# An antibody Fv against the copper chaperone CopZ

The target is the copper chaperone CopZ from unclassified Chloroflexota.

Target sequence: MSATSPTEETVRFPVRGMTCGSCVNRIMRAVGRIDGVTKVRVDLVGETTTVRREPALVSNAVLAAAVAEAGYDADLDAAEVIARGVDRSLLDRILGRS

Starting binder, with heavy (H:) and light (L:) chains each numbered sequentially: VH: QVQLVQSGAEVKKPGSSVKVSCKASGGSLRFSPISWVRQAPGQGLEWMGWILPVSGKTNYAQKFQGRVIITADESSNTAYMELNSLKSEDTAVYYCAKPHRESDEAGEYRPYNSGLIWGQGTMVTVSS VL: DIVLTQTPLSLPVSLGDQASISCRSSQSLVDSDGDNNLHWYLQKPGQSPKLLIYKASNRASGVPDRFSGSGSGTDFTLKISRVEAEDLGVYFCSQSDPAIIYTFGAGTKLELK

The predicted pose of the binder on its target:
Amino acid sequence: MSATSPTEETVRFPVRGMTCGSCVNRIMRAVGRIDGVTKVRVDLVGETTTVRREPALVSNAVLAAAVAEAGYDADLDAAEVIARGVDRSLLDRILGRS
Amino acid sequence: QVQLVQSGAEVKKPGSSVKVSCKASGGSLRFSPISWVRQAPGQGLEWMGWILPVSGKTNYAQKFQGRVIITADESSNTAYMELNSLKSEDTAVYYCAKPHRESDEAGEYRPYNSGLIWGQGTMVTVSS
Amino acid sequence: DIVLTQTPLSLPVSLGDQASISCRSSQSLVDSDGDNNLHWYLQKPGQSPKLLIYKASNRASGVPDRFSGSGSGTDFTLKISRVEAEDLGVYFCSQSDPAIIYTFGAGTKLELK
Repeated sequence: MSATSPTEETVRFPVRGMTCGSCVNRIMRAVGRIDGVTKVRVDLVGETTTVRREPALVSNAVLAAAVAEAGYDADLDAAEVIARGVDRSLLDRILGRS
Repeated sequence: QVQLVQSGAEVKKPGSSVKVSCKASGGSLRFSPISWVRQAPGQGLEWMGWILPVSGKTNYAQKFQGRVIITADESSNTAYMELNSLKSEDTAVYYCAKPHRESDEAGEYRPYNSGLIWGQGTMVTVSS
Repeated sequence: DIVLTQTPLSLPVSLGDQASISCRSSQSLVDSDGDNNLHWYLQKPGQSPKLLIYKASNRASGVPDRFSGSGSGTDFTLKISRVEAEDLGVYFCSQSDPAIIYTFGAGTKLELK
């Protein structure tokens, strides 16, 4: 097993104001420019953004600031951590994702 | 393309302090950790620490804890490194550096660091 | 902390030679996406380092194809198929930790015989 980041987290949170496909690109770029972000997924229909991040660099406040600067409203009070830095194959089996 | 331009060379006496600036153009420093790395004559590269300008959070290498202060001014897009209580062994070229980020274009955006963008370096000479 | 060990420290060559430089890491450099976070730089006298190879094997923009990187995990190699005068200088490997702590190899001086 190769080394993993034990502190890396995947967080999902609602984002208001996403009404079109160009919103997806704006949010992805705004969040992706933050150093310590390693994956961004925007769900236009579900009105959420999912971010894999290093929490030492990328707090919820930093995420909120980046989304706000792009013109959208991130509800980080409703954020949930959906994965932590563990062996992804083991985590997938635990969560029933394999 | 982001460019990092540093302040000019300095000659300092032992016991004094130096503050080196690093101004970015062509892009914002706001969401990037800005690192300082030094290189003594004939020696390798030594990471000193970074600042994340958006939050002001810093991380210093243990060797420099207590002597280095890294700051950033977002309005001028400039980072600073101050090294206190200078000794002759602090004679070095001091570089600022920031990650260059890229991403693949698949349906999931996956940014990654593609190495460092470096300033031109600032020679600091500490002599009596 | 991660330690990067480069060999050789000095590599005398003739123009047109092949050159090979090794970098070994005390820990695996593979991230959660399977990418190797190992980068190669060239530093010419009086200049800052310039990026050559990122993520073990990807050439940076403008870098000639005579430069190639390979390896994974802990063992990495930079190769130059035909050394030119502009390639002379010091080559460093570097890694970036997820917490943005940078480690550098000691360098390999590529110089004329």

All structures and binding outcomes here come from computed models of the complex, not from measurements.

## The target's D35 loop and its surroundings

The first variant is H:N113→Y/L:P98→S. In the starting design, H:N113 hydrogen-bonds to target D35, and L:P98 grazes target E54 and L57. This variant will presumably bind more weakly than the start, which remains the incumbent, the best design so far and the basis for the next variant. The model finds no reliable placement for the variant, so contacts cannot explain the loss.

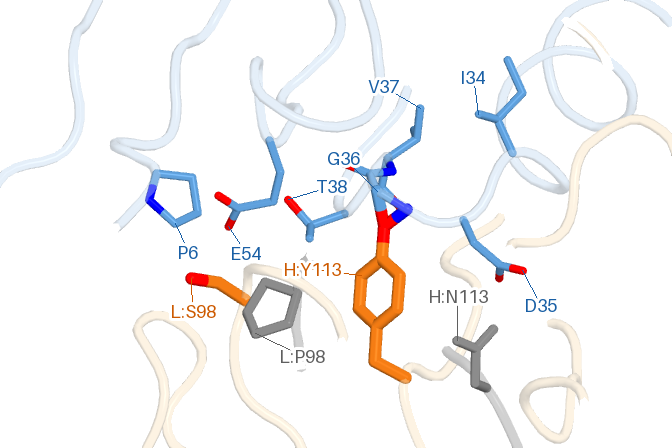
L:P98→S/H:N113→Y near target P6, I34 to T38 and E54, with old side chains gray, new ones orange and target residues blue. Dashes in these pictures mark polar contacts in a single prediction; a bond that most other predictions lack is treated as absent in the text.

H:S32→V/L:D31→F replaces polar residues that lightly touch target D35 and A3, respectively. The complex is predicted to be far looser than the incumbent's. Its geometry is too uncertain to show which replacement is responsible.

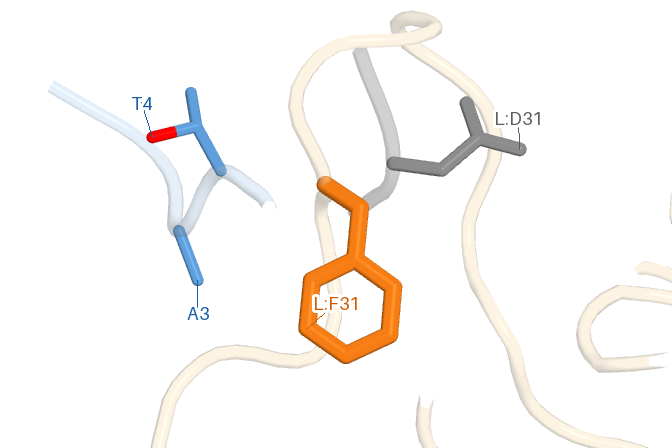
L:D31→F beside target A3 and T4, overlaid on the earlier pose.

H:N113→Y/L:I100→F changes the asparagine bonded to target D35 and an isoleucine resting against target L57. The pair is predicted to boost binding greatly and becomes the incumbent. H:Y113 keeps the hydrogen bond, lies against D35 and also bonds to the backbone of target G36, while L:F100 covers D35, G36 and L57. The larger rings probably enclose this loop more fully. Neither earns sole credit, and the same tyrosine fares poorly alongside L:P98→S.

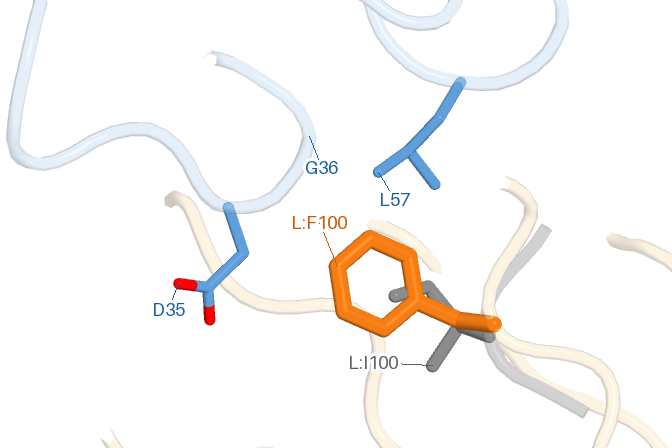
L:I100→F with target D35, G36 and L57.

In H:V54→I/H:R101→K, the old valine touches target V62. The arginine forms a salt bridge with target D35 and hydrogen-bonds to the backbone of G32, R33 and I34. Predicted affinity falls. Isoleucine still touches V62 and lysine keeps the salt bridge, but the I34 bond and packing against R33 disappear. Charge alone may not substitute for arginine's broad, hydrogen-bonding guanidinium group.

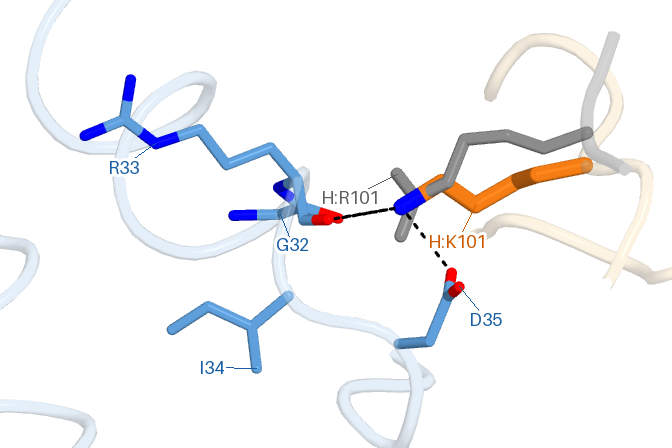
H:R101→K with target G32, R33, I34 and D35.

L:D31→S/L:F100→L alters an aspartate with no lasting contact and the ring covering target D35, G36 and L57. This binder is expected to bind far less avidly than the incumbent. Serine only brushes target A3, leucine misses G36, and H:Y113 loses its hydrogen bond to D35. A flat ring may fit against the glycine better than a branched side chain does.

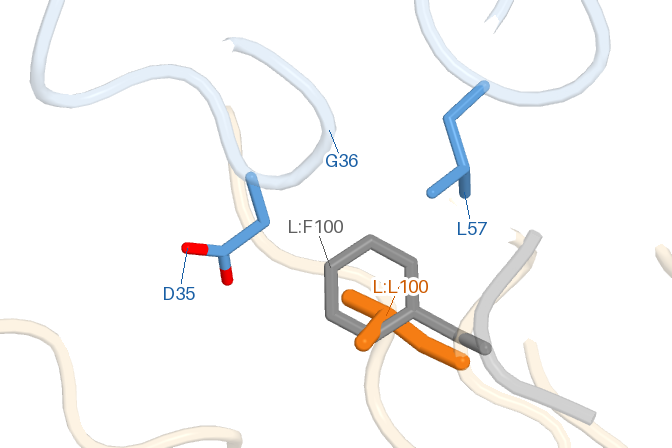
L:F100→L with target D35, G36 and L57.

H:P99→K/L:V30→E replaces a proline nestled against target D35 and a valine with no steady partner. Binding is predicted to be much weaker than the incumbent's. Despite its opposite charge, lysine hardly contacts D35, and glutamate finds no partner. The hydrogen bonds from H:Y113 to D35 and from L:S32 to target E8 vanish, suggesting that the long lysine may disrupt a close fit.

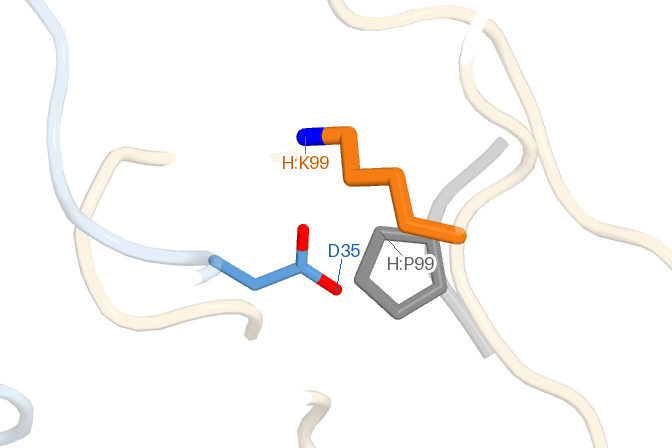
H:P99→K beside target D35.

H:Y113→N/L:F100→T exchanges both rings that contact target D35 and G36, restoring the original heavy-chain asparagine. The modelled complex is far looser than the incumbent's. No dependable pose emerges, though poorer coverage of the loop is a plausible cause.

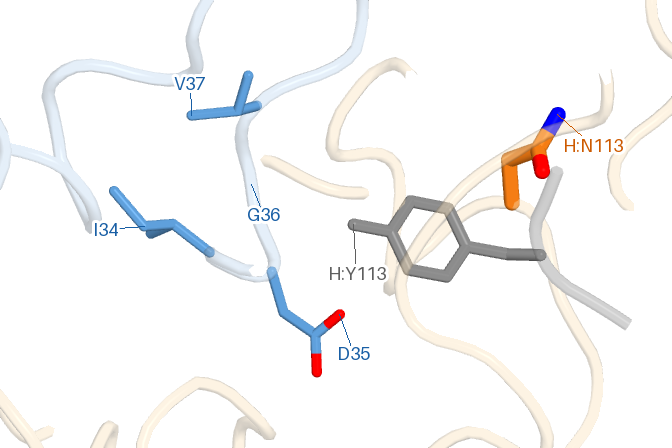
H:Y113→N with target I34, D35, G36 and V37, overlaid on the earlier pose.

## CDR-H3 along the target's helix and strand

H:G107→Y/H:Y113→L changes a glycine skimming target N25 and M28 and the tyrosine bonded to target D35 and G36. The pair sharply reduces predicted binding, and the new contacts are uncertain. Leucine cannot make tyrosine's side-chain hydrogen bonds, but added bulk at H:107 could also be responsible.

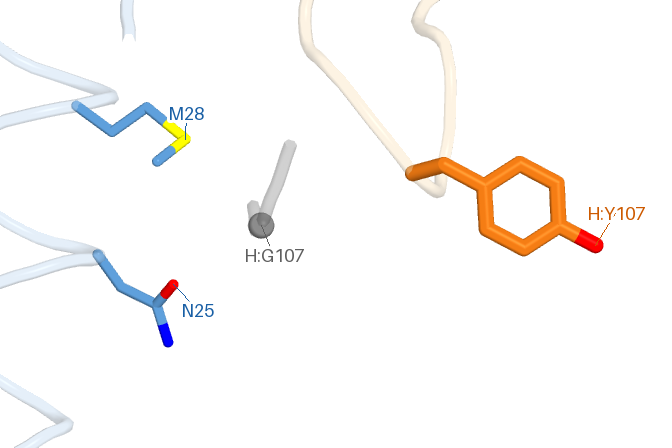
H:G107→Y near target N25 and M28, overlaid on the earlier pose.

In H:Y109→F/H:P111→I, the old tyrosine lies against target M28 and G32, and the proline against target T38. Predicted affinity rises, making this the incumbent. H:F109 adds packing and a backbone hydrogen bond with target V40. H:I111 contacts target G32, V37 and T38 and pairs with the T38 backbone. Unlike proline, isoleucine has a backbone NH, which may help CDR-H3 align with the target strand, although the replacements are not tested separately.

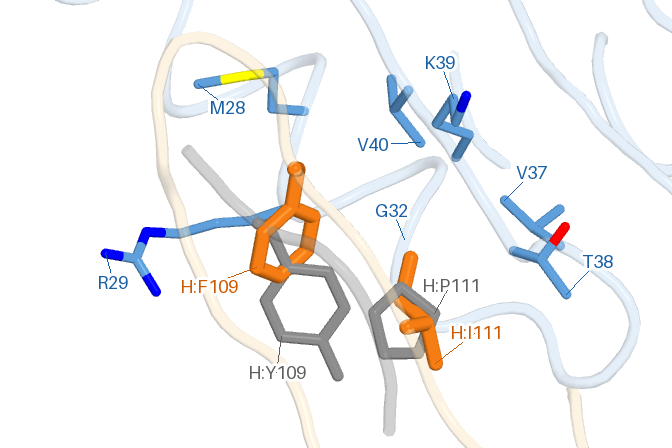
H:Y109→F/H:P111→I with target M28, R29, G32 and V37 to V40.

## Around target L57, D35 and E69

H:L52→G/L:A99→K replaces residues touching target L57 and E54, respectively. The binder is expected to hold the target far less avidly than the incumbent. Its placement is unresolved, so lost hydrophobic cover on L57 and crowding by lysine are only possibilities.

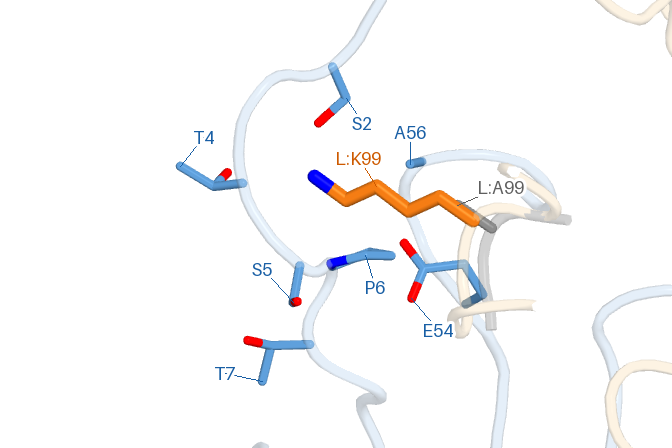
L:A99→K near target S2, T4 to T7, E54 and A56, overlaid on the earlier pose.

H:R101→S/L:G34→D changes the arginine that engages target D35 and the G32 backbone, plus a glycine without regular contact. The variant will presumably bind much more weakly than the incumbent. There is no trustworthy pose, but serine is short and uncharged, so loss of the salt bridge probably contributes.

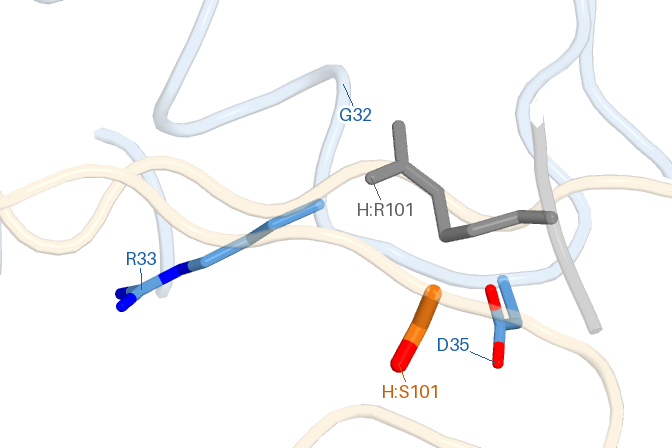
H:R101→S with target G32, R33 and D35, overlaid on the earlier pose.

In H:R30→N/H:K98→N, the old arginine forms a salt bridge with target E69, and the lysine just reaches target D35. The complex is predicted to be far looser than the incumbent's. The model leaves its arrangement in doubt, though removing positive charge near these acidic residues may be costly.

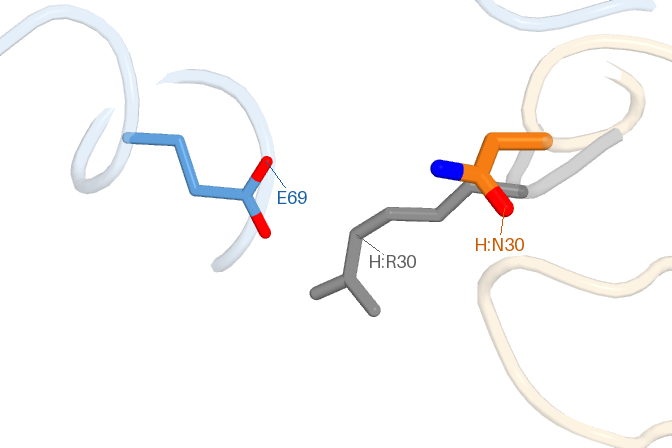
H:R30→N beside target E69, overlaid on the earlier pose.

H:P33→V/H:F109→Y replaces a proline touching target D35 and L57 and returns tyrosine to the site against target M28, G32 and V40. The pair boosts predicted binding and becomes the incumbent. H:V33 keeps proline's packing and adds a backbone hydrogen bond to D35, while neighbouring H:S32 loses its own. H:Y109 makes the same contacts as phenylalanine, so the freed backbone NH at H:33 is a likely, though unproven, explanation.

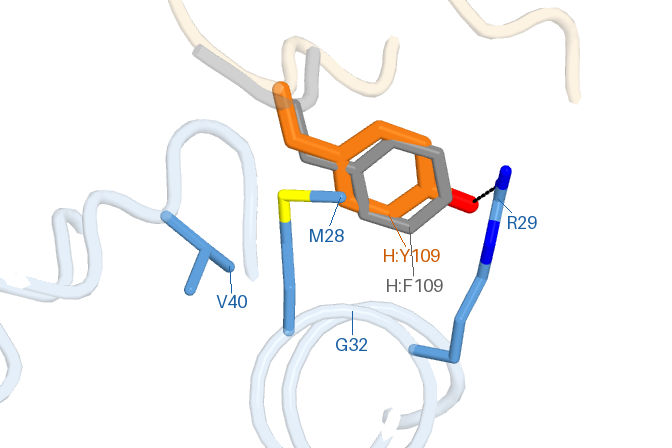
H:F109→Y with target M28, R29, G32 and V40.

## CDR-H3 and the light-chain rim

H:E105→Q/L:I101→V alters a glutamate salt-bridged to target R29 and an isoleucine with no persistent contact. Predicted affinity is about level, and the incumbent stays. Glutamine rests against target M28 instead, while valine remains unengaged. The salt bridge seems dispensable, or the new packing offsets its loss.

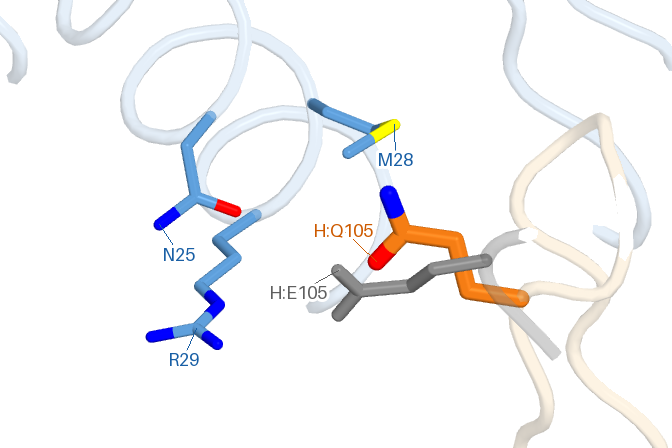
H:E105→Q with target N25, M28 and R29.

In L:S32→Q/L:A99→G, the old serine hydrogen-bonds to target E8, and the alanine touches target E54. This binder is expected to bind about as avidly as the incumbent and is not carried forward. Glutamine keeps the E8 bond and reaches target R52 and V86, while glycine gives up E54. These changes may cancel or simply matter little.

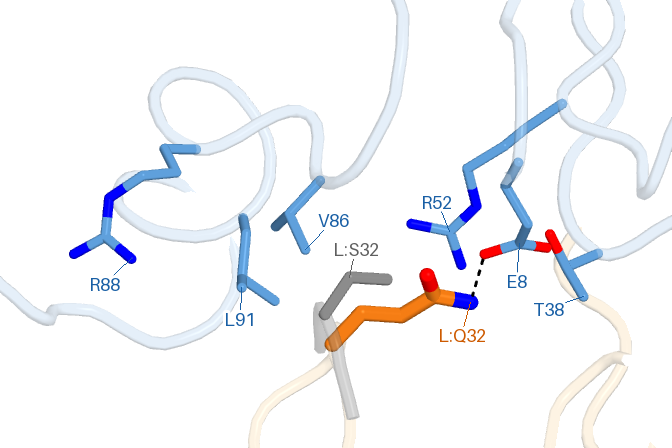
L:S32→Q with target E8, T38, R52, V86, R88 and L91.

H:I111→E/L:A99→L replaces the isoleucine lying on target G32, V37 and T38 and the alanine beside target E54. The modelled complex is looser than the incumbent's. Leucine retains the E54 contact, but glutamate only grazes the target and loses the backbone bond to T38. A charged group probably suits this largely nonpolar contact poorly.

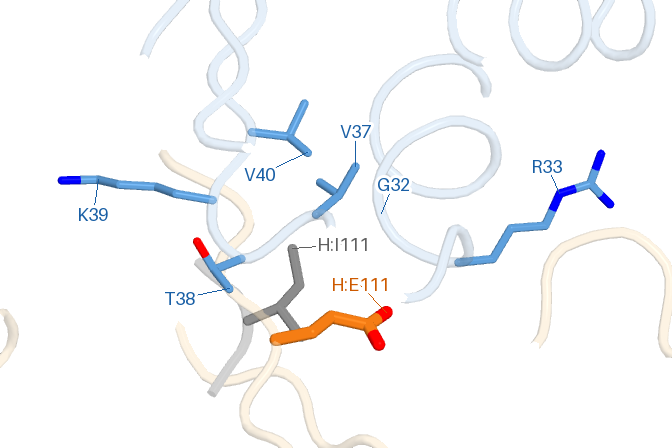
H:I111→E with target G32, R33 and V37 to V40.

L:S28→A/L:D97→S changes a serine without a stable partner and an aspartate hydrogen-bonded to target S5. Predicted binding is essentially unaltered, so the incumbent stands. Neither new residue holds a contact, suggesting that the bond near the target's N-terminus contributes little.

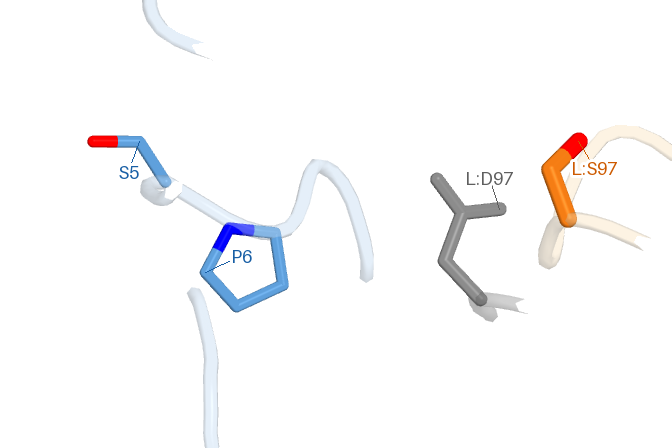
L:D97→S near target S5 and P6.

In H:Y109→R/L:D33→L, the old tyrosine contacts target M28, G32 and V40, and the aspartate forms a salt bridge with target R52. The prediction is near parity in affinity, and the incumbent is kept. Leucine merely brushes R52. Arginine packs less widely but preserves the M28 contact and the backbone bond to V40, which may matter more here than an aromatic ring.

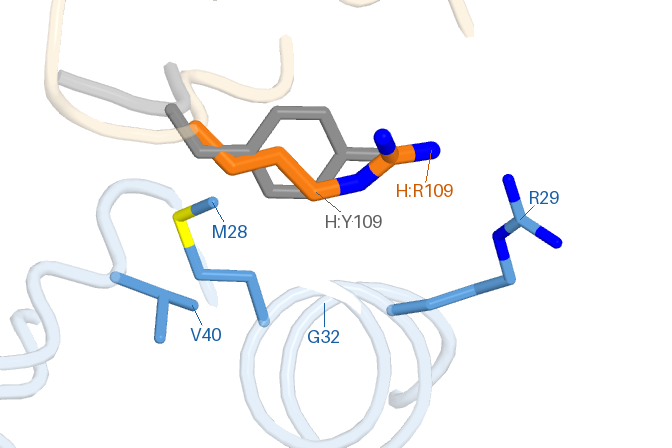
H:Y109→R with target M28, R29, G32 and V40.

## The whole interface

The best design carries H:P33→V/H:P111→I/H:N113→Y/L:I100→F and is predicted to bind far more strongly than the start.

Its sequence: VH: QVQLVQSGAEVKKPGSSVKVSCKASGGSLRFSVISWVRQAPGQGLEWMGWILPVSGKTNYAQKFQGRVIITADESSNTAYMELNSLKSEDTAVYYCAKPHRESDEAGEYRIYYSGLIWGQGTMVTVSS VL: DIVLTQTPLSLPVSLGDQASISCRSSQSLVDSDGDNNLHWYLQKPGQSPKLLIYKASNRASGVPDRFSGSGSGTDFTLKISRVEAEDLGVYFCSQSDPAFIYTFGAGTKLELK

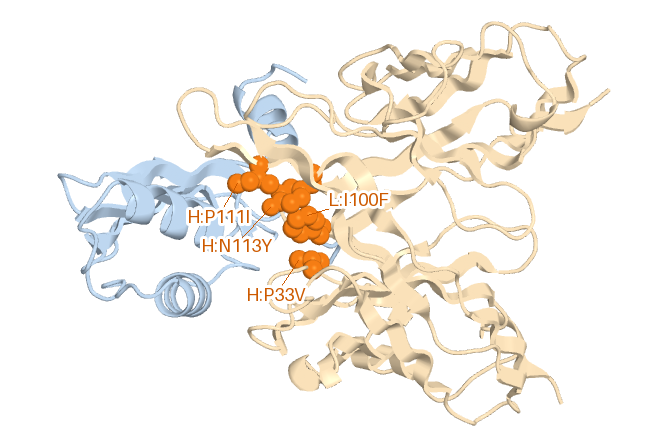
The final complex, with the target pale blue, the binder pale orange and side chains that differ from the start as orange spheres.

The predictions favor a binder that surrounds target D35 and its loop. That means arginine at H:101 for the salt bridge and backbone bonding, tyrosine at H:113 for packing and hydrogen bonds, phenylalanine at L:100 over target G36 and L57, and a compact proline at H:99. They also favor hydrophobic residues with an available backbone NH at H:33 and H:111, with valine meeting target D35 and isoleucine meeting target T38. H:109 pairs with the backbone of target V40 as tyrosine, phenylalanine or arginine.

Around this core, the favored design keeps H:W50 and H:L52 against target L57, H:F31 and H:V54 against target V62, and H:R30 opposite target E69. The polar contacts of H:E105, L:D33 and L:D97 appear more negotiable.

The predictions argue against shortening H:R101, removing the rings at H:113 or L:100, stripping the side chain from H:L52, and placing lysine at H:99 or glutamate at H:111. Because the replacements come in pairs, each single-position preference remains an inference.